User: How does a binder cover a greasy helical surface that has acidic side chains along its edge? My target is an antitoxin.

Target sequence: MAIVVNDKIMHGEPIIKGTRVPVKIVLGSLAGGMTYDEVIEEYEVTFQDILACLEFAAKQIAEEEIHILSE

Starting minibinder: MKELLKELEEIFKGSKFEKEVEEFSNKLMKALEAKPKLAEEAEATVKAFIQLGKALVGNEEEAKQVLKLANAFVEAIKQ

Predicted structure:
């Protein structure tokens, strides 16, 4: 989907597809107090990308599973 | 965590989503209290939800999308 795991990028960290922006960086920035507009501008991502990051993290927590997709 | 959720509720007080935010906050707190190990794993994600929600108080359509995702998250962790 919009989040992919590529073991050649960021040690297989989940990233936004088509970027090198890790899910944890987006979530950490928001948790640290960045607004969503600042995240969009800083990392050149979209609001939908931010939602995808949250969705991925939420599903990981709820299922306690990680599926690595080599692409 | 509890203080951040109370802050979120205060920001949305009087808004269209006041009730939904209050329900989300209560459900989330109960779910995390019931599952302390999950609460530890979820901290950054919950903080991100809260901070995003705070930034969206005046942005009805975006806030609606975030709230929908937040409710799905809470339901998933409750079983």
């Amino acid at each position: 989907m919009a989040i992919v795991v590529n073991d050649k990028i960021m040690h297989g960290e989940p990233i936004i597809k088509g970027t090198r922006v890790p899910v944890k960086i987006v979530l950490g920035s928001l948790a640290g107090g960045m607004t969503y507009d600042e995240v969009i501008e800083e990392y050149e991502v979209t609001f939908q990308d931010i939602l995808a990051c949250l969705e991925f993290a939420a599903k990981q927590i709820a299922e306690e599973e990680i599926h690595i997709l080599s692409e | 965590m509890k203080e951040l959720l109370k802050e979120l509720e205060e920001i949305f007080k009087g808004s269209k989503f006041e009730k939904e935010v209050e329900e989300f906050s209560n459900k989330l707190m109960k779910a995390l209290e019931a599952k302390p190990k999950l609460a530890e794993e979820a901290e950054a994600t919950v903080k991100a939800f809260i901070q995003l929600g705070k930034a969206l108080v005046g942005n009805e359509e975006e806030a609606k999308q975030v709230l929908k995702l937040a409710n799905a998250f809470v339901e998933a962790i409750k079983q």

Expert: It has to bury nonpolar surface while leaving charged groups access to water or a partner. Here, binder helices 3 and 4 lie across target residues including Y36, F47, L54 and I61. All structures and outcomes are computed, not measured. Every change is in the binder, and each variant is compared with the working design, the best so far.

User: Q65 hydrogen-bonds to target Q48 and touches L51, while I77 grazes target I61. Is Q to L at position 65, with I to W at 77, bad news?

Expert: Yes, predicted binding suffers badly, and no reliable pose emerges. The lost polar group or the added bulk could be responsible.

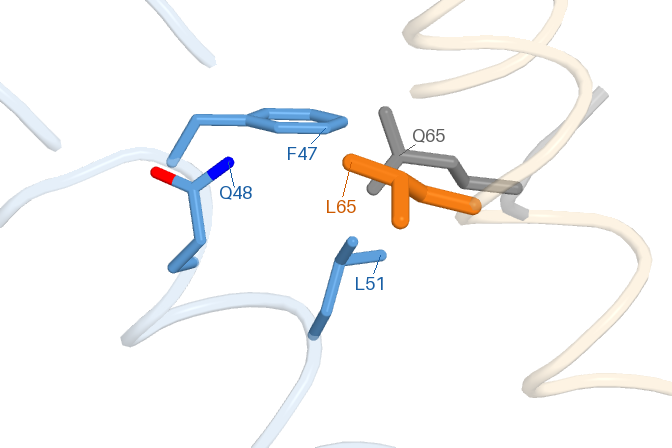
Q to L at position 65 near target F47, Q48 and L51, with the old side chain gray, the new orange and target residues blue. Each close-up shows one of several predicted models, with close polar atoms joined by dashes; the text follows the consensus of the predictions, so the two can differ.

User: F49 rests on target L54. Does F to R at position 49 make a better binder?

Expert: No, it is predicted to be far worse, with no convincing placement. Burying a charge beside leucine is probably costly.

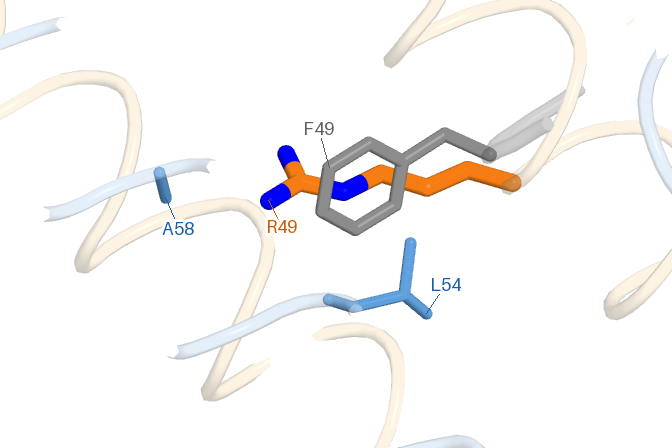
F to R at position 49, with target L54 and A58.

User: A42 touches target I61. Briefly: A to L at position 42 and binding?

Expert: Essentially no predicted effect. Leucine still meets I61, and gains and losses elsewhere may cancel. Alanine stays.

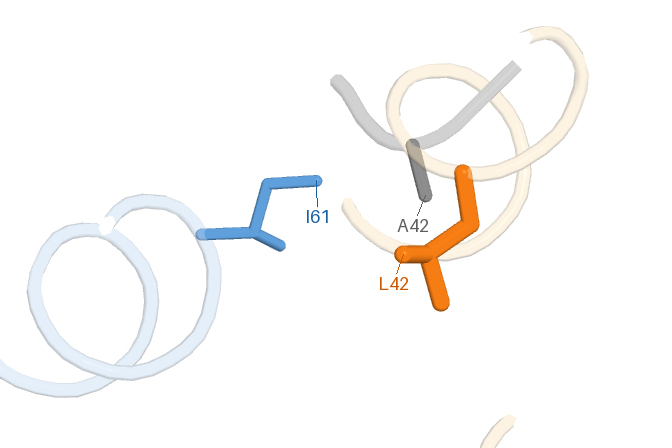
A to L at position 42, with target I61.

User: Do F to I at position 49 and Q to T at 65 reduce binding? The originals contact target L54, and Q48 and L51, respectively.

Expert: Yes, predicted binding falls sharply, leaving the pose uncertain. Both replacements are smaller and beta-branched, which may suit these helices poorly, but their effects cannot be separated.

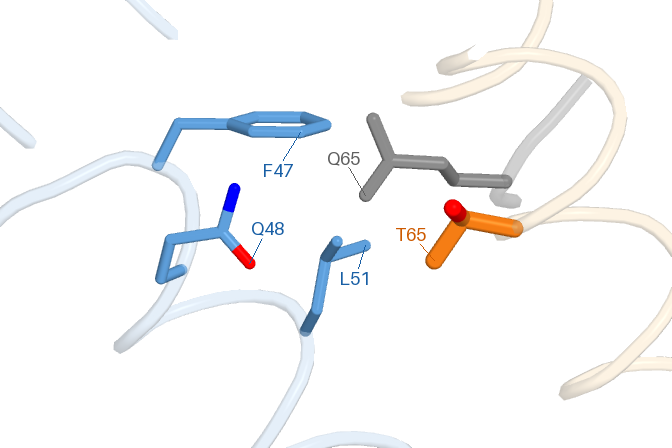
Q to T at position 65, with target F47, Q48 and L51.

User: K47 meets target A31, and A55 meets target Y36. If I introduce K to W at position 47 and A to Y at 55, does binding go down?

Expert: Yes, it is predicted to drop. Both rings keep those partners, but other contacts shift, and binder L56 leaves target Y36. The bulk may disturb neighboring packing.

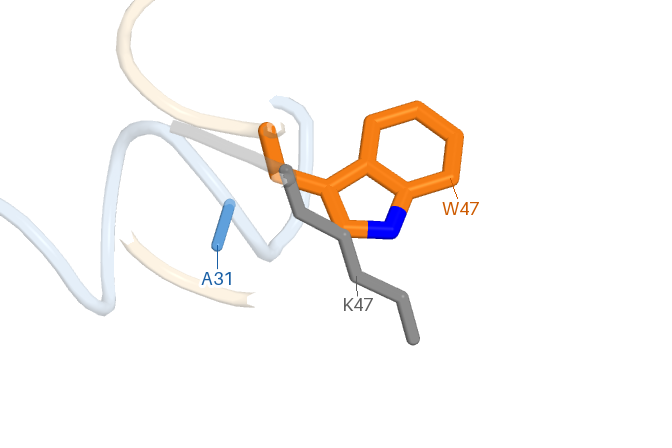
K to W at position 47, with target A31.

User: Back to the alanine against target I61: is A to E at position 42 bad news?

Expert: Yes, modelled binding suffers. Glutamate reaches I61, but binder L38 loses that contact and binder L69 loses target L51. Since leucine is tolerated here, charge is a likelier cause than size.

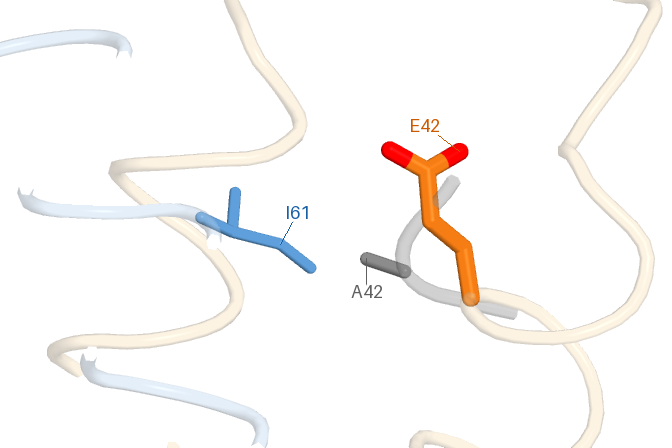
A to E at position 42, with target I61.

User: Loop residue L38 also leans on target I61. Is the variant with L to Y at position 38 the better binder?

Expert: Yes, predicted better, and it becomes the working design. Tyrosine keeps I61 and hydrogen-bonds to target E65, which also gains a salt bridge from binder K37. A ring with a hydroxyl seems suited to this boundary between nonpolar and acidic surface.

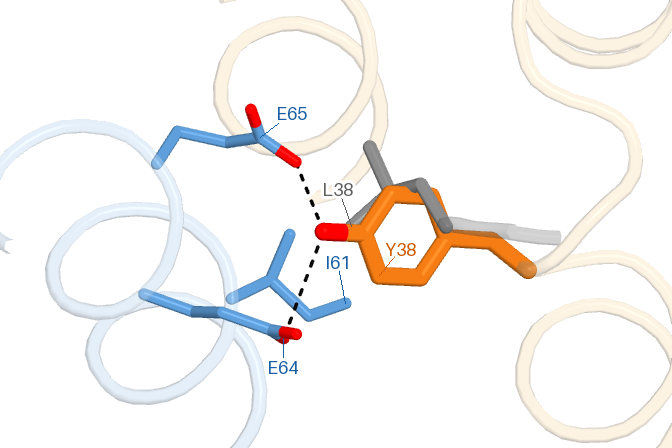
L to Y at position 38, with target I61, E64 and E65.

User: Given that bridge to target E65, what does K to R at position 37 do to binding?

Expert: Little, by prediction. Arginine pairs with target E64 instead, apparently an even trade, so lysine stays in the working design.

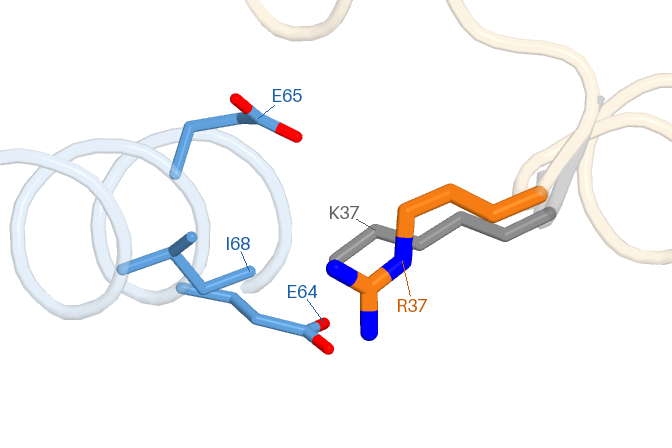
K to R at position 37, with target E64, E65 and I68.

User: E62, in helix 4, lies against target F47. Does E to L at position 62 reduce binding?

Expert: Yes, the predicted loss is large, with no dependable pose. Leucine looks reasonable beside a ring, so the contacts don't explain this.

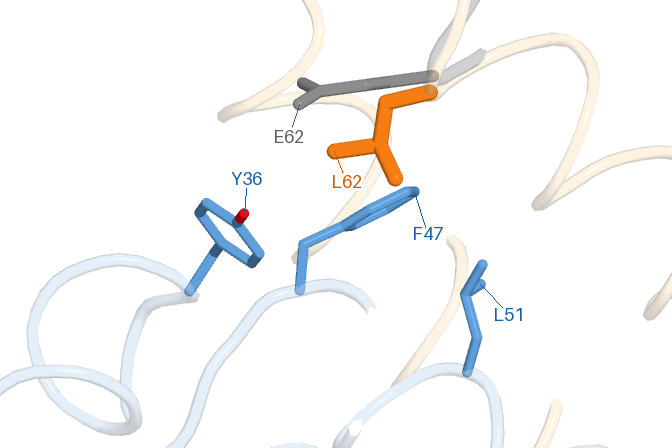
E to L at position 62, overlaid on the earlier pose, with target Y36, F47 and L51.

User: Q51 touches target L30 and M34, while A76 sits against target A58, I61 and A62. With Q to A at position 51 and A to E at 76, does binding go down?

Expert: Yes, it drops steeply in the prediction, and the placement is unreliable. Glutamate may not fit alanine's snug site, though trimming glutamine could also hurt.

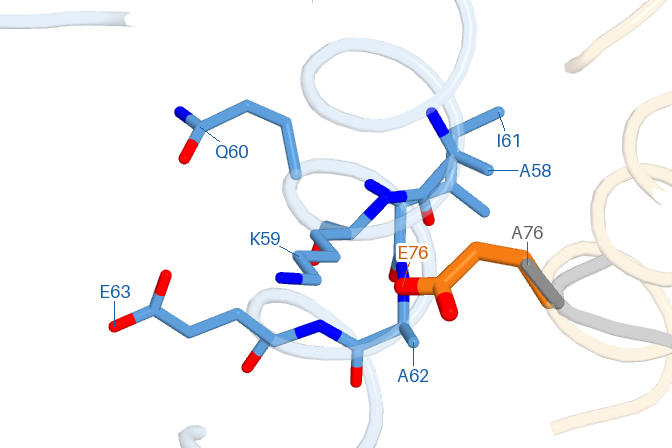
A to E at position 76, overlaid on the earlier pose, with target residues including A58, I61 and A62.

User: Q65 now contacts target F47, Q48 and L51. Frankly, is Q to W at position 65 bad news?

Expert: Yes, predicted binding suffers greatly, and no clear complex forms. Tryptophan may be too large to take glutamine's place.

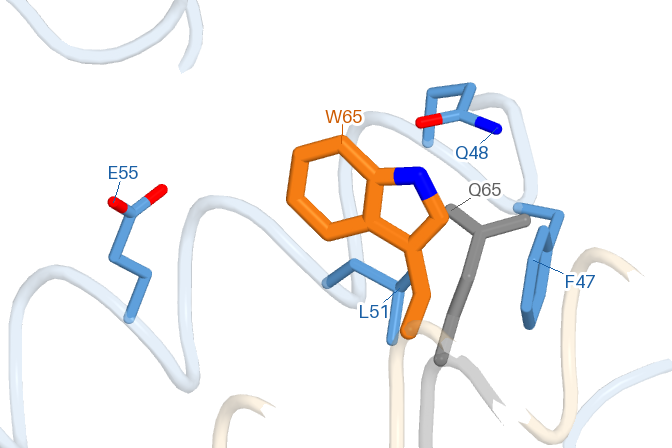
Q to W at position 65, with target F47, Q48, L51 and E55.

User: A44 grazes target A31, and F49 rests on target L54. Do A to T at position 44 and F to L at 49 make a better binder?

Expert: Yes, predicted better, and both carry forward. T44 only brushes target L27 and A31, as L49 does target L54. However, binder Q51, L52 and F73 gain contacts with target G33, L30 and A58, respectively. The helices may settle more comfortably, though neither change can be credited alone.

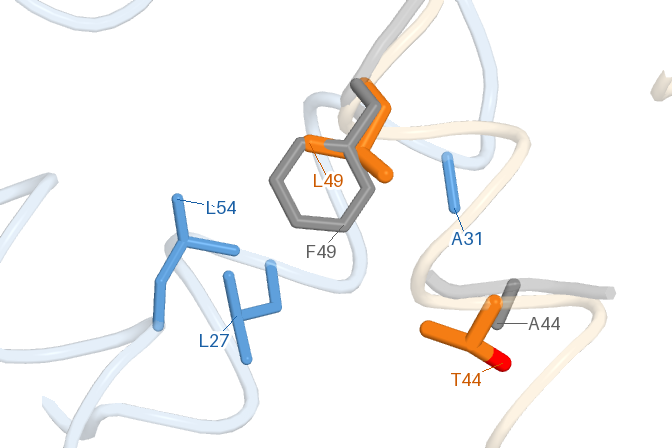
A to T at position 44 and F to L at 49, with target L27, A31 and L54.

User: L56 touches target Y36 and F47, and E62 shares F47. Briefly: L to A at position 56, E to N at 62, and binding?

Expert: Severely impaired, the model predicts. Asparagine keeps F47, but alanine hardly reaches it and loses Y36. Uncovering those rings is a plausible cause, as is removing the glutamate.

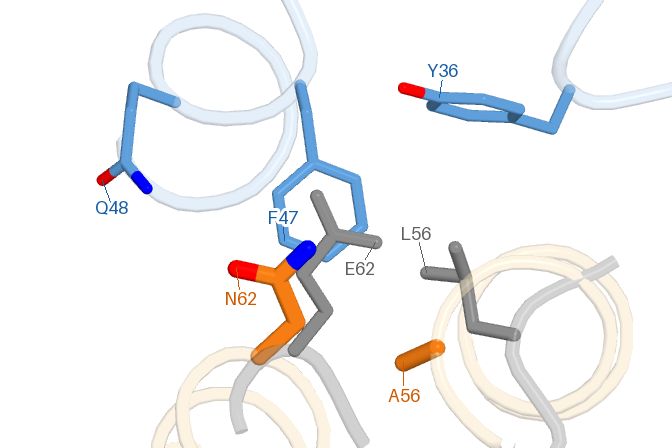
L to A at position 56 and E to N at 62, with target Y36, F47 and Q48.

User: I77 now sits against target I61. Does I to F at position 77 reduce binding?

Expert: Yes, computed binding is much weaker. The ring still meets I61, but binder K37 loses its salt bridge, which in the working design is to target E64. The larger side chain may shift this end of the interface.

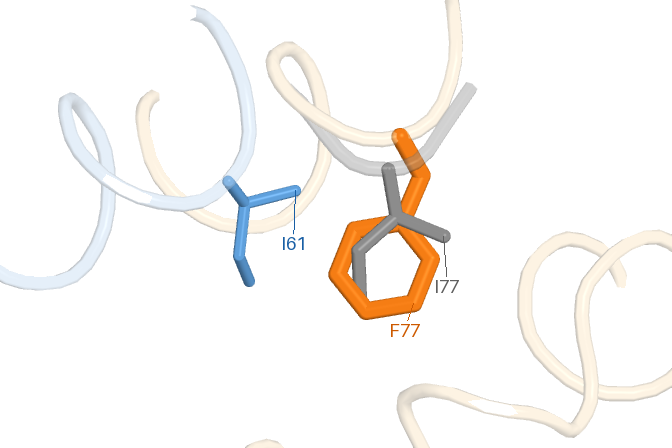
I to F at position 77, with target I61.

User: K37 pairs with target E64, and L69 touches target L51, L54 and E55. If I introduce K to R at position 37 and L to R at 69, does binding go down?

Expert: No, it is predicted to rise, and both join the working design. R37 keeps the bridge and adds target I68. R69 keeps leucine's partners, plausibly packing with its stem while bringing positive charge near E55. The earlier neutral result at 37 hints that R69 matters, but that comparison has a different background.

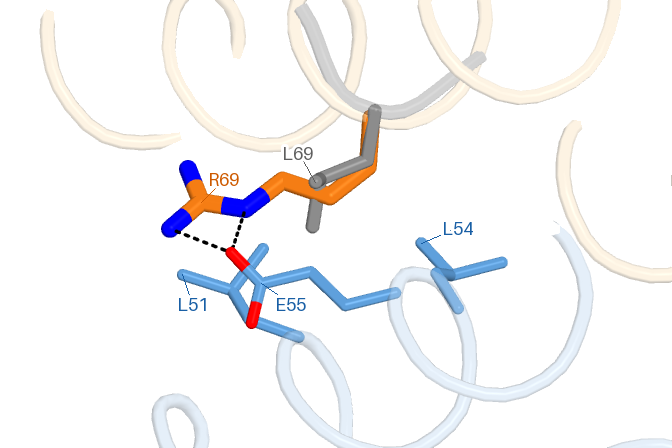
L to R at position 69, with target L51, L54 and E55.

User: Returning to the glutamate on target F47, is E to G at position 62 bad news?

Expert: Yes, expected binding suffers heavily. Glycine scarcely reaches F47, and binder L56 loses target Y36. Glycine may loosen the helix, but leucine also fares badly, suggesting something particular to glutamate.

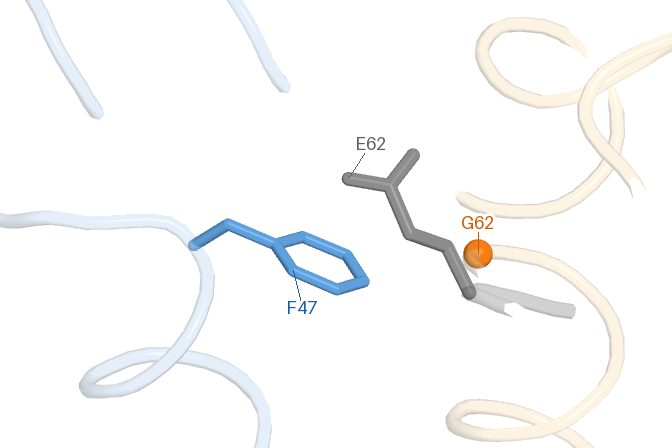
E to G at position 62, with target F47.

User: Loop residue K35 forms a salt bridge with target E65, while V46 has no lasting target contact. Do K to H at position 35 and V to I at 46 make a better binder?

Expert: No, predicted worse. Neither new residue holds a target contact. Mostly uncharged histidine probably cannot replace the bridge, though isoleucine may contribute to the loss.

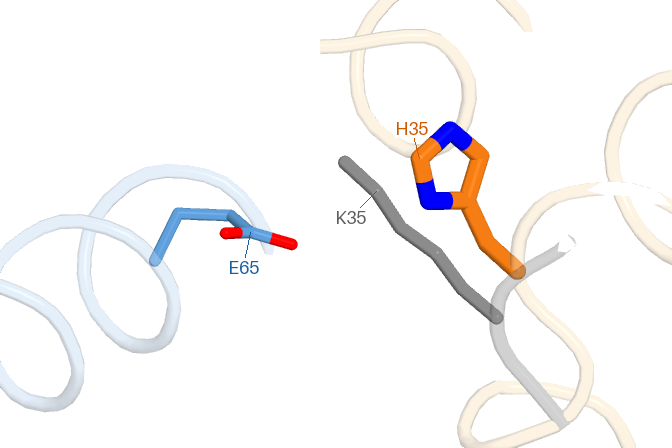
K to H at position 35, with target E65.

User: Which design comes out best overall?

Expert: The one carrying R37, Y38, T44, L49 and R69, which is predicted to bind far better than the start.

Its sequence: MKELLKELEEIFKGSKFEKEVEEFSNKLMKALEAKPRYAEEAETTVKALIQLGKALVGNEEEAKQVLKRANAFVEAIKQ

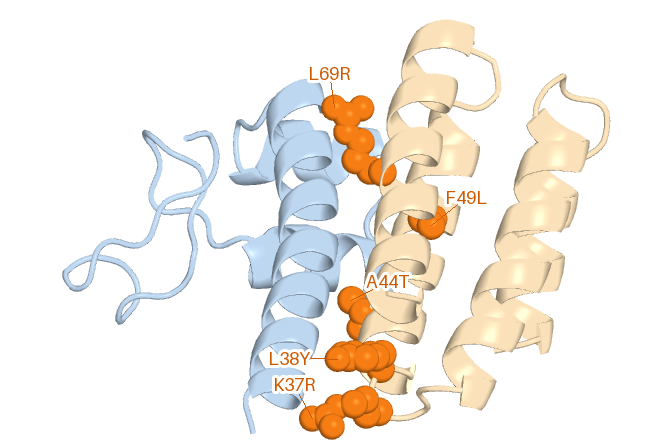
The final complex, with the target pale blue, the binder pale orange and side chains that differ from the start as orange spheres.

User: So what does this target want from a binder?

Expert: The predictions favor a nonpolar center: binder L49, L52 and L56 over the target's Y36, F47 and L54 patch, and binder F73, a small A76 and I77 around target I61. At the acidic edge, they favor tyrosine at 38 and positive side chains at 35 and 37, facing target E64 and E65, plus arginine at 69 near target E55. T44 is supported only together with L49.

They also favor keeping binder E62 and Q65 beside target F47, where the greasier replacements fare badly. The changes to avoid are glutamate at 42, arginine at 49, and aromatic bulk at 65 or 77. Shrinking L56 or charging A76 also looks risky, though that evidence comes only from paired changes.